# A nanobody on the strands of a putative VirB7 lipoprotein

A glutamate on one strand of the target offered two ways to hold it: a charged side chain, and a backbone available for hydrogen bonding. The target was a putative type IV secretion lipoprotein, VirB7, from Flavobacteriales, and the binder was a nanobody. Every structure and binding outcome here came from a model's predictions, and none was measured experimentally.

Target: MKKILFLFVFILSLTSCSLEDDAPSFYYEILPIESVDMPEEFVLGETYTIYVSYYKPSGCYVFNDFYYDSELNQRTIAVINTVYPEQNCTQSATLEEVSFNFMVNSNGTYVFRFWQGEDENGNDLYYIVEIPVVE

Starting nanobody: QVKLQQSGGGLVQPGGSLRLSCAASESISSLNVLGWYRQAPGNQRELVATILDERSINYADSVKGRFTISRDNAKNTVYLQMNNLEPGDTAVYYCNLRRRRFSQGPVDYWGQGTQVTVSS

Numbering runs sequentially along each chain, without an antibody scheme. The glutamate, target Glu118, met the binder's CDR1 and CDR3 loops, while CDR2 lay against target Tyr28, Ile30 and Ile80. Each round mutated the running best.

## CDR1 and CDR2 on the hydrophobic face

Round 1, L31I with S56V, scored below the starting design. Binder Leu31 had packed against target Ile30, Tyr67, Trp115 and Tyr126, whereas Ser56 only grazed Tyr28 and Ile80. The variant could not be placed reliably. Isoleucine branches nearer the backbone and may have fitted Leu31's niche poorly, though either mutation could have been responsible.

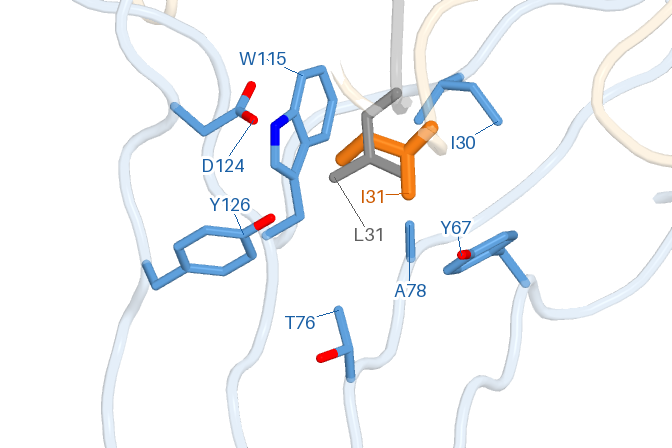
L31I near target Ile30, Tyr67, Trp115 and Tyr126, with the old side chain gray, the new one orange and target residues blue. The close-ups each come from a single predicted structure, whose polar contacts are dashed; the text follows the consensus of the predictions, so the two can differ.

Round 2 combined S30V, L52E, S56V and I57L and also scored below the start. Again the pose was uncertain. Valine lacked the hydroxyl that binder Ser30 had hydrogen-bonded to target Tyr67, and glutamate brought a charge where Leu52 had packed against target Ile30 and Ile80. Both were plausible costs.

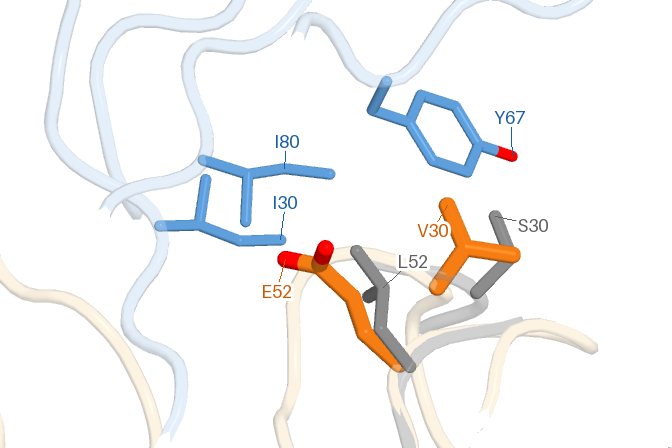
L52E and S30V near target Ile30, Tyr67 and Ile80, with the variant laid onto the earlier pose.

In round 3, S29T scored level with the start and was not kept. Binder Ser29's hydrogen bond to target Asp124 dwindled to a light touch, suggesting that this bond was dispensable or offset by small packing shifts.

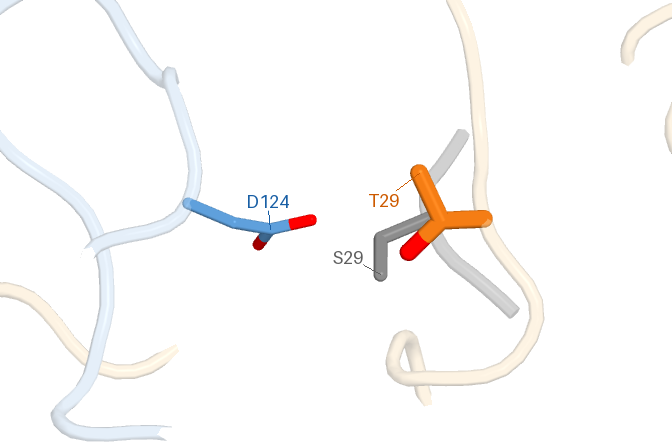
S29T beside target Asp124, with the old binder laid onto the new pose.

Round 4 tried S56H, which scored far above the start and became the running best. Where serine had hardly reached, histidine packed against target Tyr28 and Ile80 and hydrogen-bonded to Asn64. Neighboring binder Arg55 gained a salt bridge to target Asp65. A flat ring with polar nitrogens apparently suited this border between hydrophobic and polar surface.

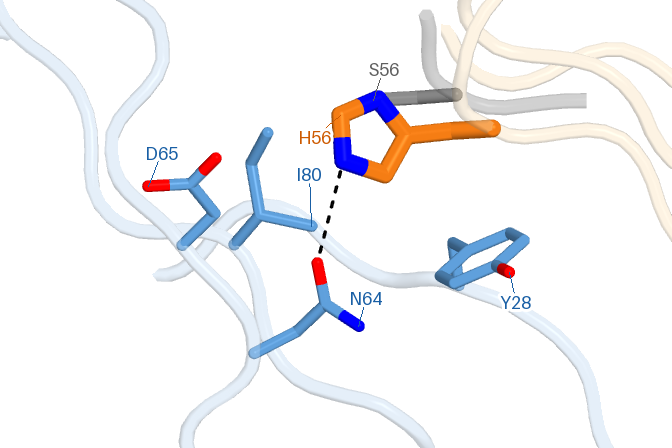
S56H among target Tyr28, Asn64, Asp65 and Ile80.

## Across the three loops

P106A, in round 5, scored about the same as the running best and was dropped. Binder Pro106 in CDR3 had only brushed target Glu29, and alanine made no lasting contact, so little seemed at stake.

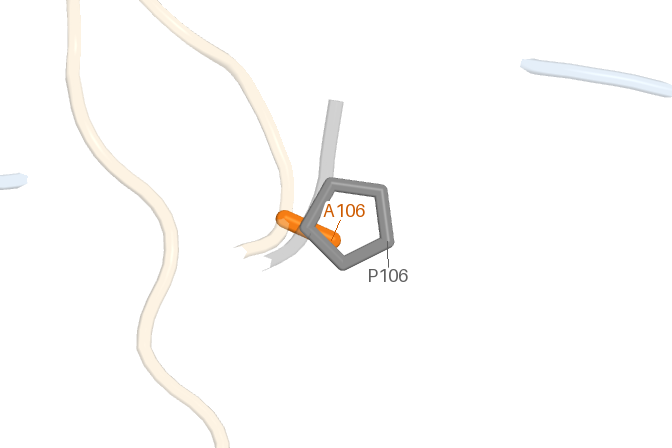
P106A, with the old binder laid onto the new pose and no target residue near enough to draw.

With S29A, L31T, R55P and N58Y, round 6 scored far below the running best. No dependable pose emerged. The mutations replaced binder Leu31's hydrophobic bulk and the side chains that had bonded to target Asp124, Asp65 and the Phe26 backbone. Their individual costs could not be separated.

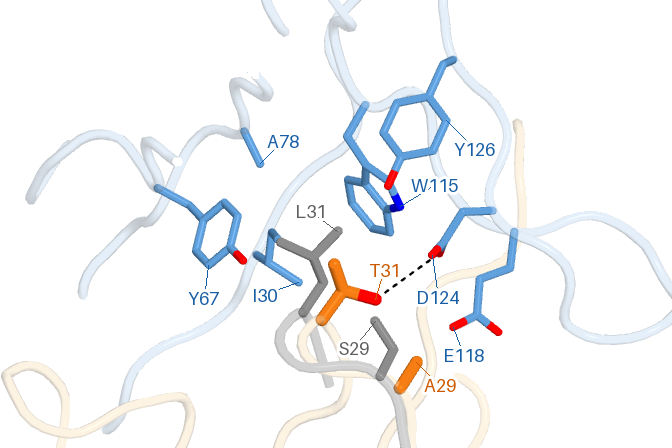
L31T and S29A near target Ile30, Tyr67, Trp115, Asp124 and Tyr126.

Round 7 paired L52M with R99H and scored far below the running best. Binder Met52 still packed against target Ile30 and Ile80, but His99 made a hydrogen bond to Glu118 where arginine had formed a salt bridge. Losing the charge was a likely cause, although methionine's flexibility could also have mattered.

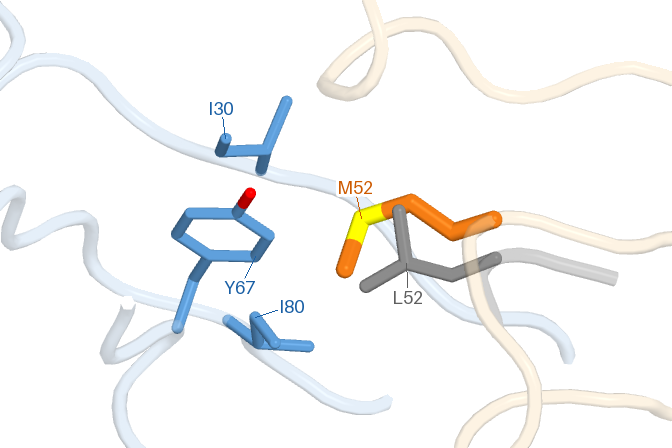
L52M beside target Ile30, Tyr67 and Ile80.

## The strand from target Tyr27 to Ile30

Round 8's V33I scored on a par with the running best and was not retained. The larger CDR1 side chain kept its packing on target Tyr28 and reached Glu29, while binder Thr50 and Arg98 lost hold of target Tyr27. These shifts may have cancelled out.

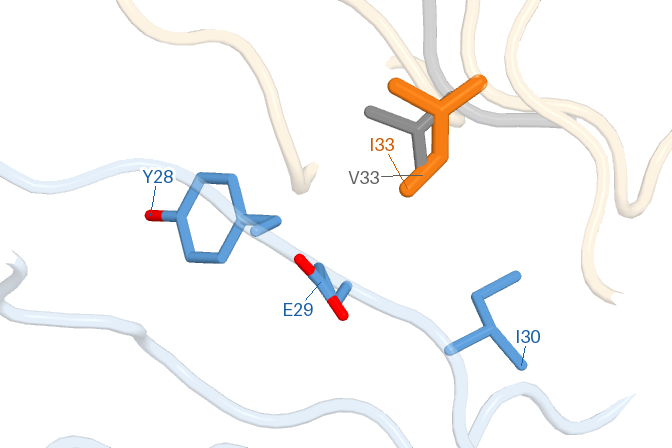
V33I beside target Tyr28, Glu29 and Ile30.

Combining V33I with G105P in round 9 again left the score essentially unchanged, and neither was kept. Binder Ile33 now reached target Ile30 too, with the same losses at Tyr27. Neither glycine nor proline at binder position 105 touched the target steadily.

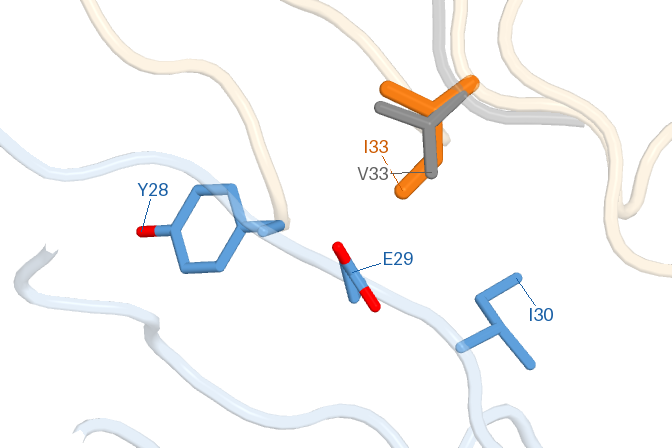
V33I against target Tyr28, Glu29 and Ile30.

V33L and R98N together scored below the running best in round 10. Binder Leu33 packed on target Tyr28 as valine had. Arg98, however, had bonded to target Tyr27 and formed a salt bridge with Glu29, and the short, neutral asparagine merely grazed Glu29. That loss looked the likelier explanation.

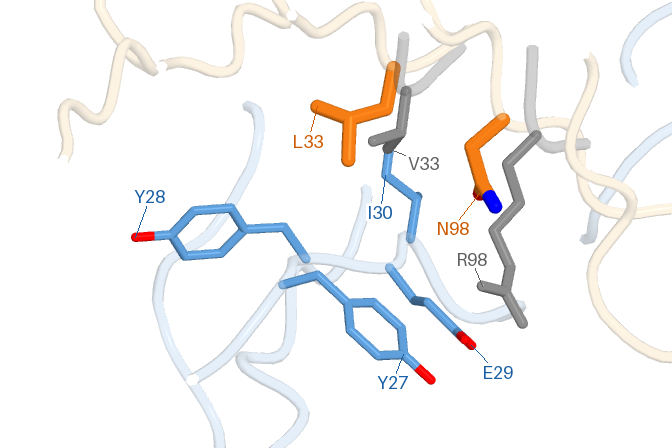
R98N and V33L along target Tyr27, Tyr28, Glu29 and Ile30.

Round 11 introduced L52I and I57S, scored above the running best and replaced it. Binder Ile52 kept leucine's contacts with target Ile30 and Ile80 and added Tyr28. The backbone of binder Ser57 hydrogen-bonded to that tyrosine, which Ile57 had scarcely touched, and His56 switched its hydrogen bond from target Asn64 to Asp65. The pair seemed to seat CDR2 more snugly.

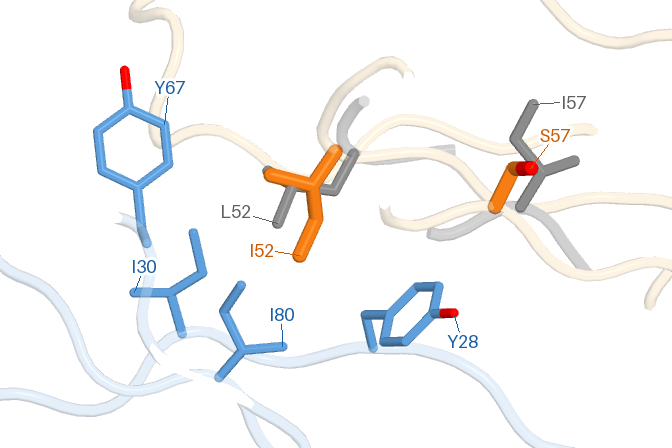
L52I and I57S near target Tyr28, Ile30, Tyr67 and Ile80.

## CDR3 and the acidic side chains

In round 12, R100I scored below the new running best. Isoleucine preserved the backbone hydrogen bond to target Glu118 and packed against Glu29, Pro32 and Trp115. It gave up arginine's salt bridge to Glu29 and its packing on target Leu31, suggesting that hydrophobic contact could not replace a long, charged side chain here.

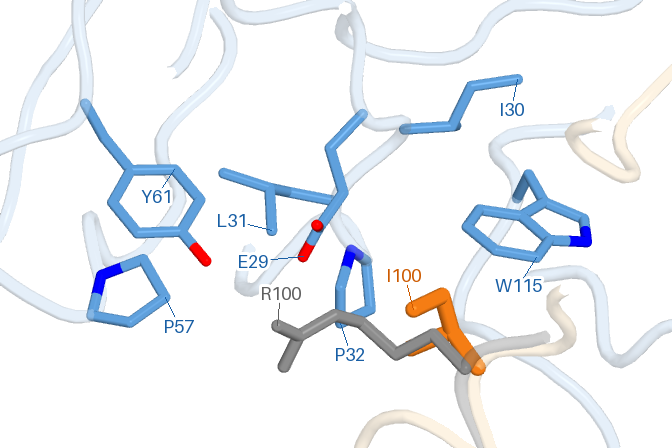
R100I among target Glu29, Leu31, Pro32, Tyr61 and Trp115.

Round 13 brought N32S, F102Y, S103G and D108H, which scored above the running best and were all carried forward. Binder Tyr102 packed on target Gln116 and Leu125 and kept the backbone bond to Glu118, just as phenylalanine had. Ser32 lost asparagine's hydrogen bond to Glu118, and positions 103 and 108 made no steady contact.

Elsewhere, binder Arg99 gained a salt bridge to target Asp124, Arg98 bonded to the Tyr28 backbone, and His56 returned to Asn64. Removing the binder's Asp108 might have helped near an acidic surface, but no single mutation could be credited.

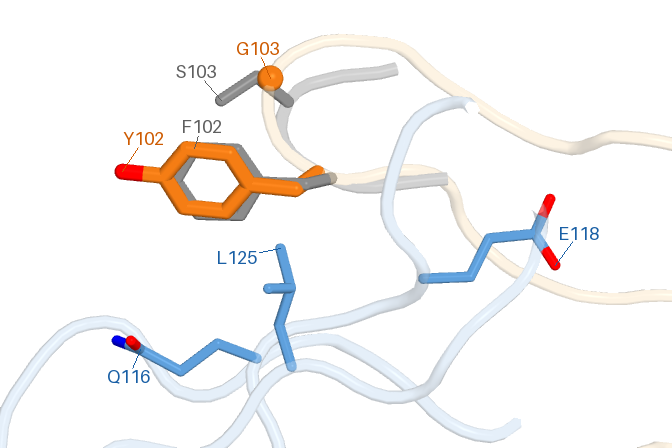
F102Y and S103G near target Gln116, Glu118 and Leu125.

R98N with P106A, round 14, scored below this running best. Binder Asn98 only skimmed target Tyr27, Tyr28 and Glu29, losing arginine's packing, hydrogen bond and salt bridge. Since P106A alone had been neutral earlier, the arginine was probably the important loss.

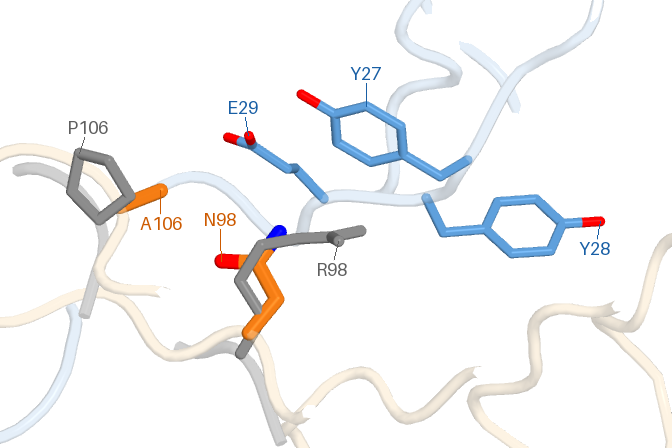
R98N and P106A, with target Tyr27, Tyr28 and Glu29.

Round 15 joined V33I to R98N and likewise scored below the running best. Binder Ile33 added packing on target Glu29, but the salt bridge from position 98 disappeared again. V33I had also been neutral alone, strengthening the case for Arg98.

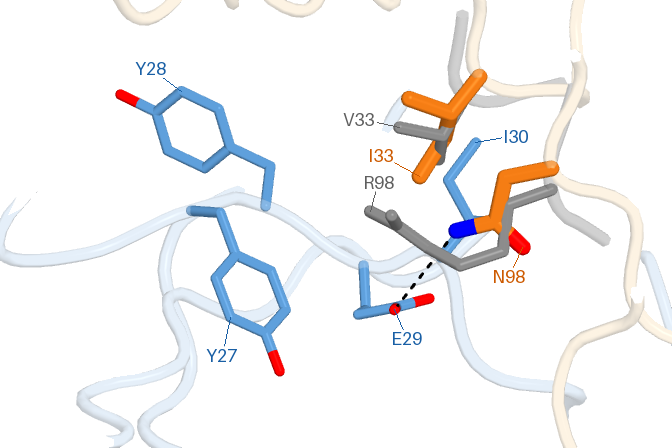
V33I and R98N beside target Tyr27, Tyr28, Glu29 and Ile30.

The round 16 variant, H56S, S57I, R98L and R100K, scored far below the running best. Reverting binder positions 56 and 57 left both barely in contact, and Leu98 packed on target Glu29 without pairing with its charge. Lys100 kept a salt bridge to Glu29 but lost arginine's contacts with target Leu31, Pro32 and Tyr61. Several losses probably added up.

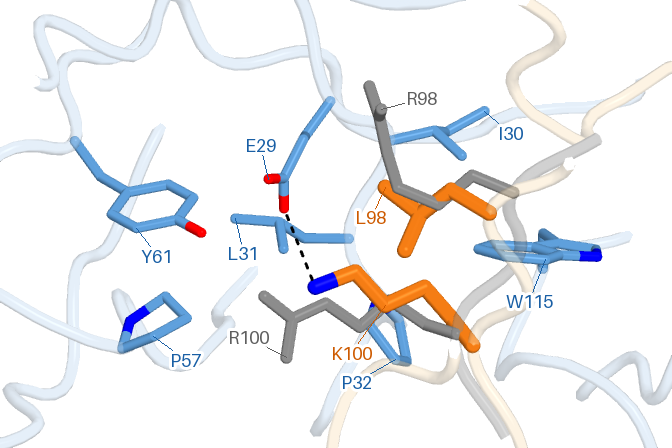
R100K and R98L with target Glu29, Leu31, Pro32, Tyr61 and Trp115.

For R101P and Y102L in round 17, the score fell below the running best. Binder Arg101 had packed on target Glu118 and Glu120 and formed a salt bridge with the former, which proline hardly touched. Leu102 retained the backbone bond and target Leu125 but lost Gln116. Either the missing charge or the missing ring could have contributed.

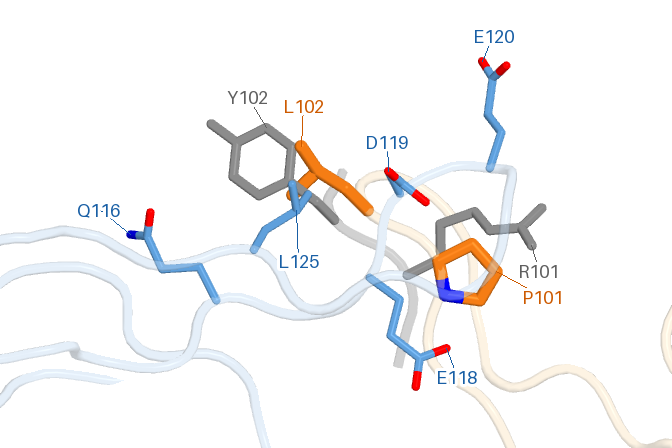
Y102L and R101P near target Gln116, Glu118, Glu120 and Leu125.

## The CDR2 edge at target Asp65

Round 18 tested R55K with G105P and scored below the running best. Despite its positive charge, binder Lys55 did not keep arginine's salt bridge to target Asp65, and position 105 remained out of contact. G105P had shown no evident cost in round 9, so arginine's longer reach and forked tip probably mattered.

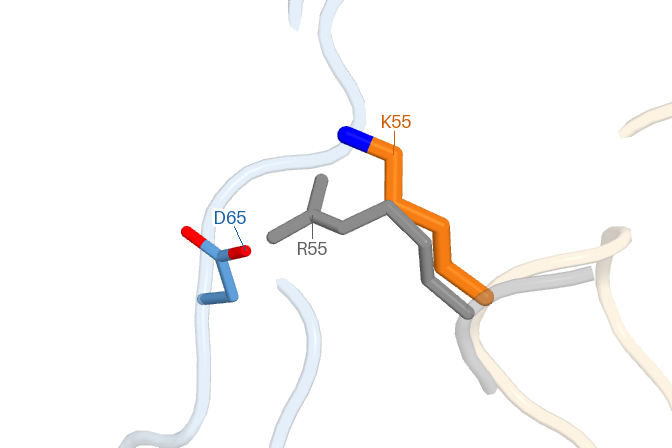
R55K beside target Asp65.

## What this target wants from a binder

The overall best was the round 13 design, carrying N32S, L52I, S56H, I57S, F102Y, S103G and D108H. It scored far above the start, with a confidently predicted interface.

Final nanobody: QVKLQQSGGGLVQPGGSLRLSCAASESISSLSVLGWYRQAPGNQRELVATIIDERHSNYADSVKGRFTISRDNAKNTVYLQMNNLEPGDTAVYYCNLRRRRYGQGPVHYWGQGTQVTVSS

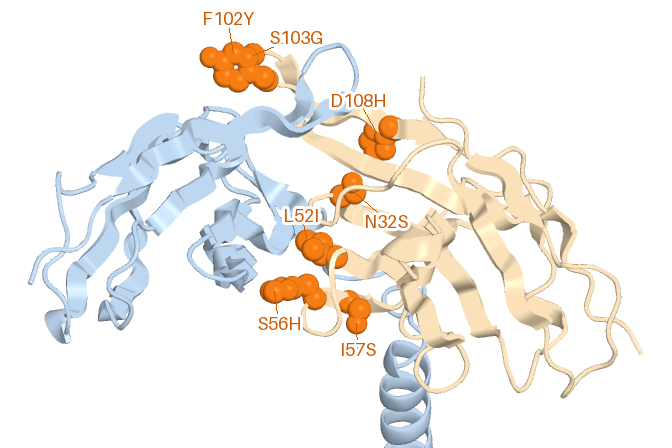
The final complex, with the target pale blue, the binder pale orange and side chains that differ from the start as orange spheres.

The predictions favored long, positive side chains facing the target's acids: binder Arg98 and Arg100 at Glu29, Arg99 and Arg101 at Glu118, and Arg55 at Asp65. They also favored an aromatic residue at binder position 102, over target Gln116 and Leu125.

On the hydrophobic face, the clearest predicted gain came from binder His56, packing against target Tyr28 and Ile80 while hydrogen-bonding nearby. The preferred design paired it with Ile52 and Ser57 and retained Leu31 against target Tyr67, Trp115 and Tyr126.

The predictions argued against replacing those arginines, shrinking His56, disturbing Leu31 or placing an acid at position 52, although most of that evidence came from combined mutations. Modest changes at binder positions 29, 33, 105 and 106 appeared tolerated but offered no predicted gain.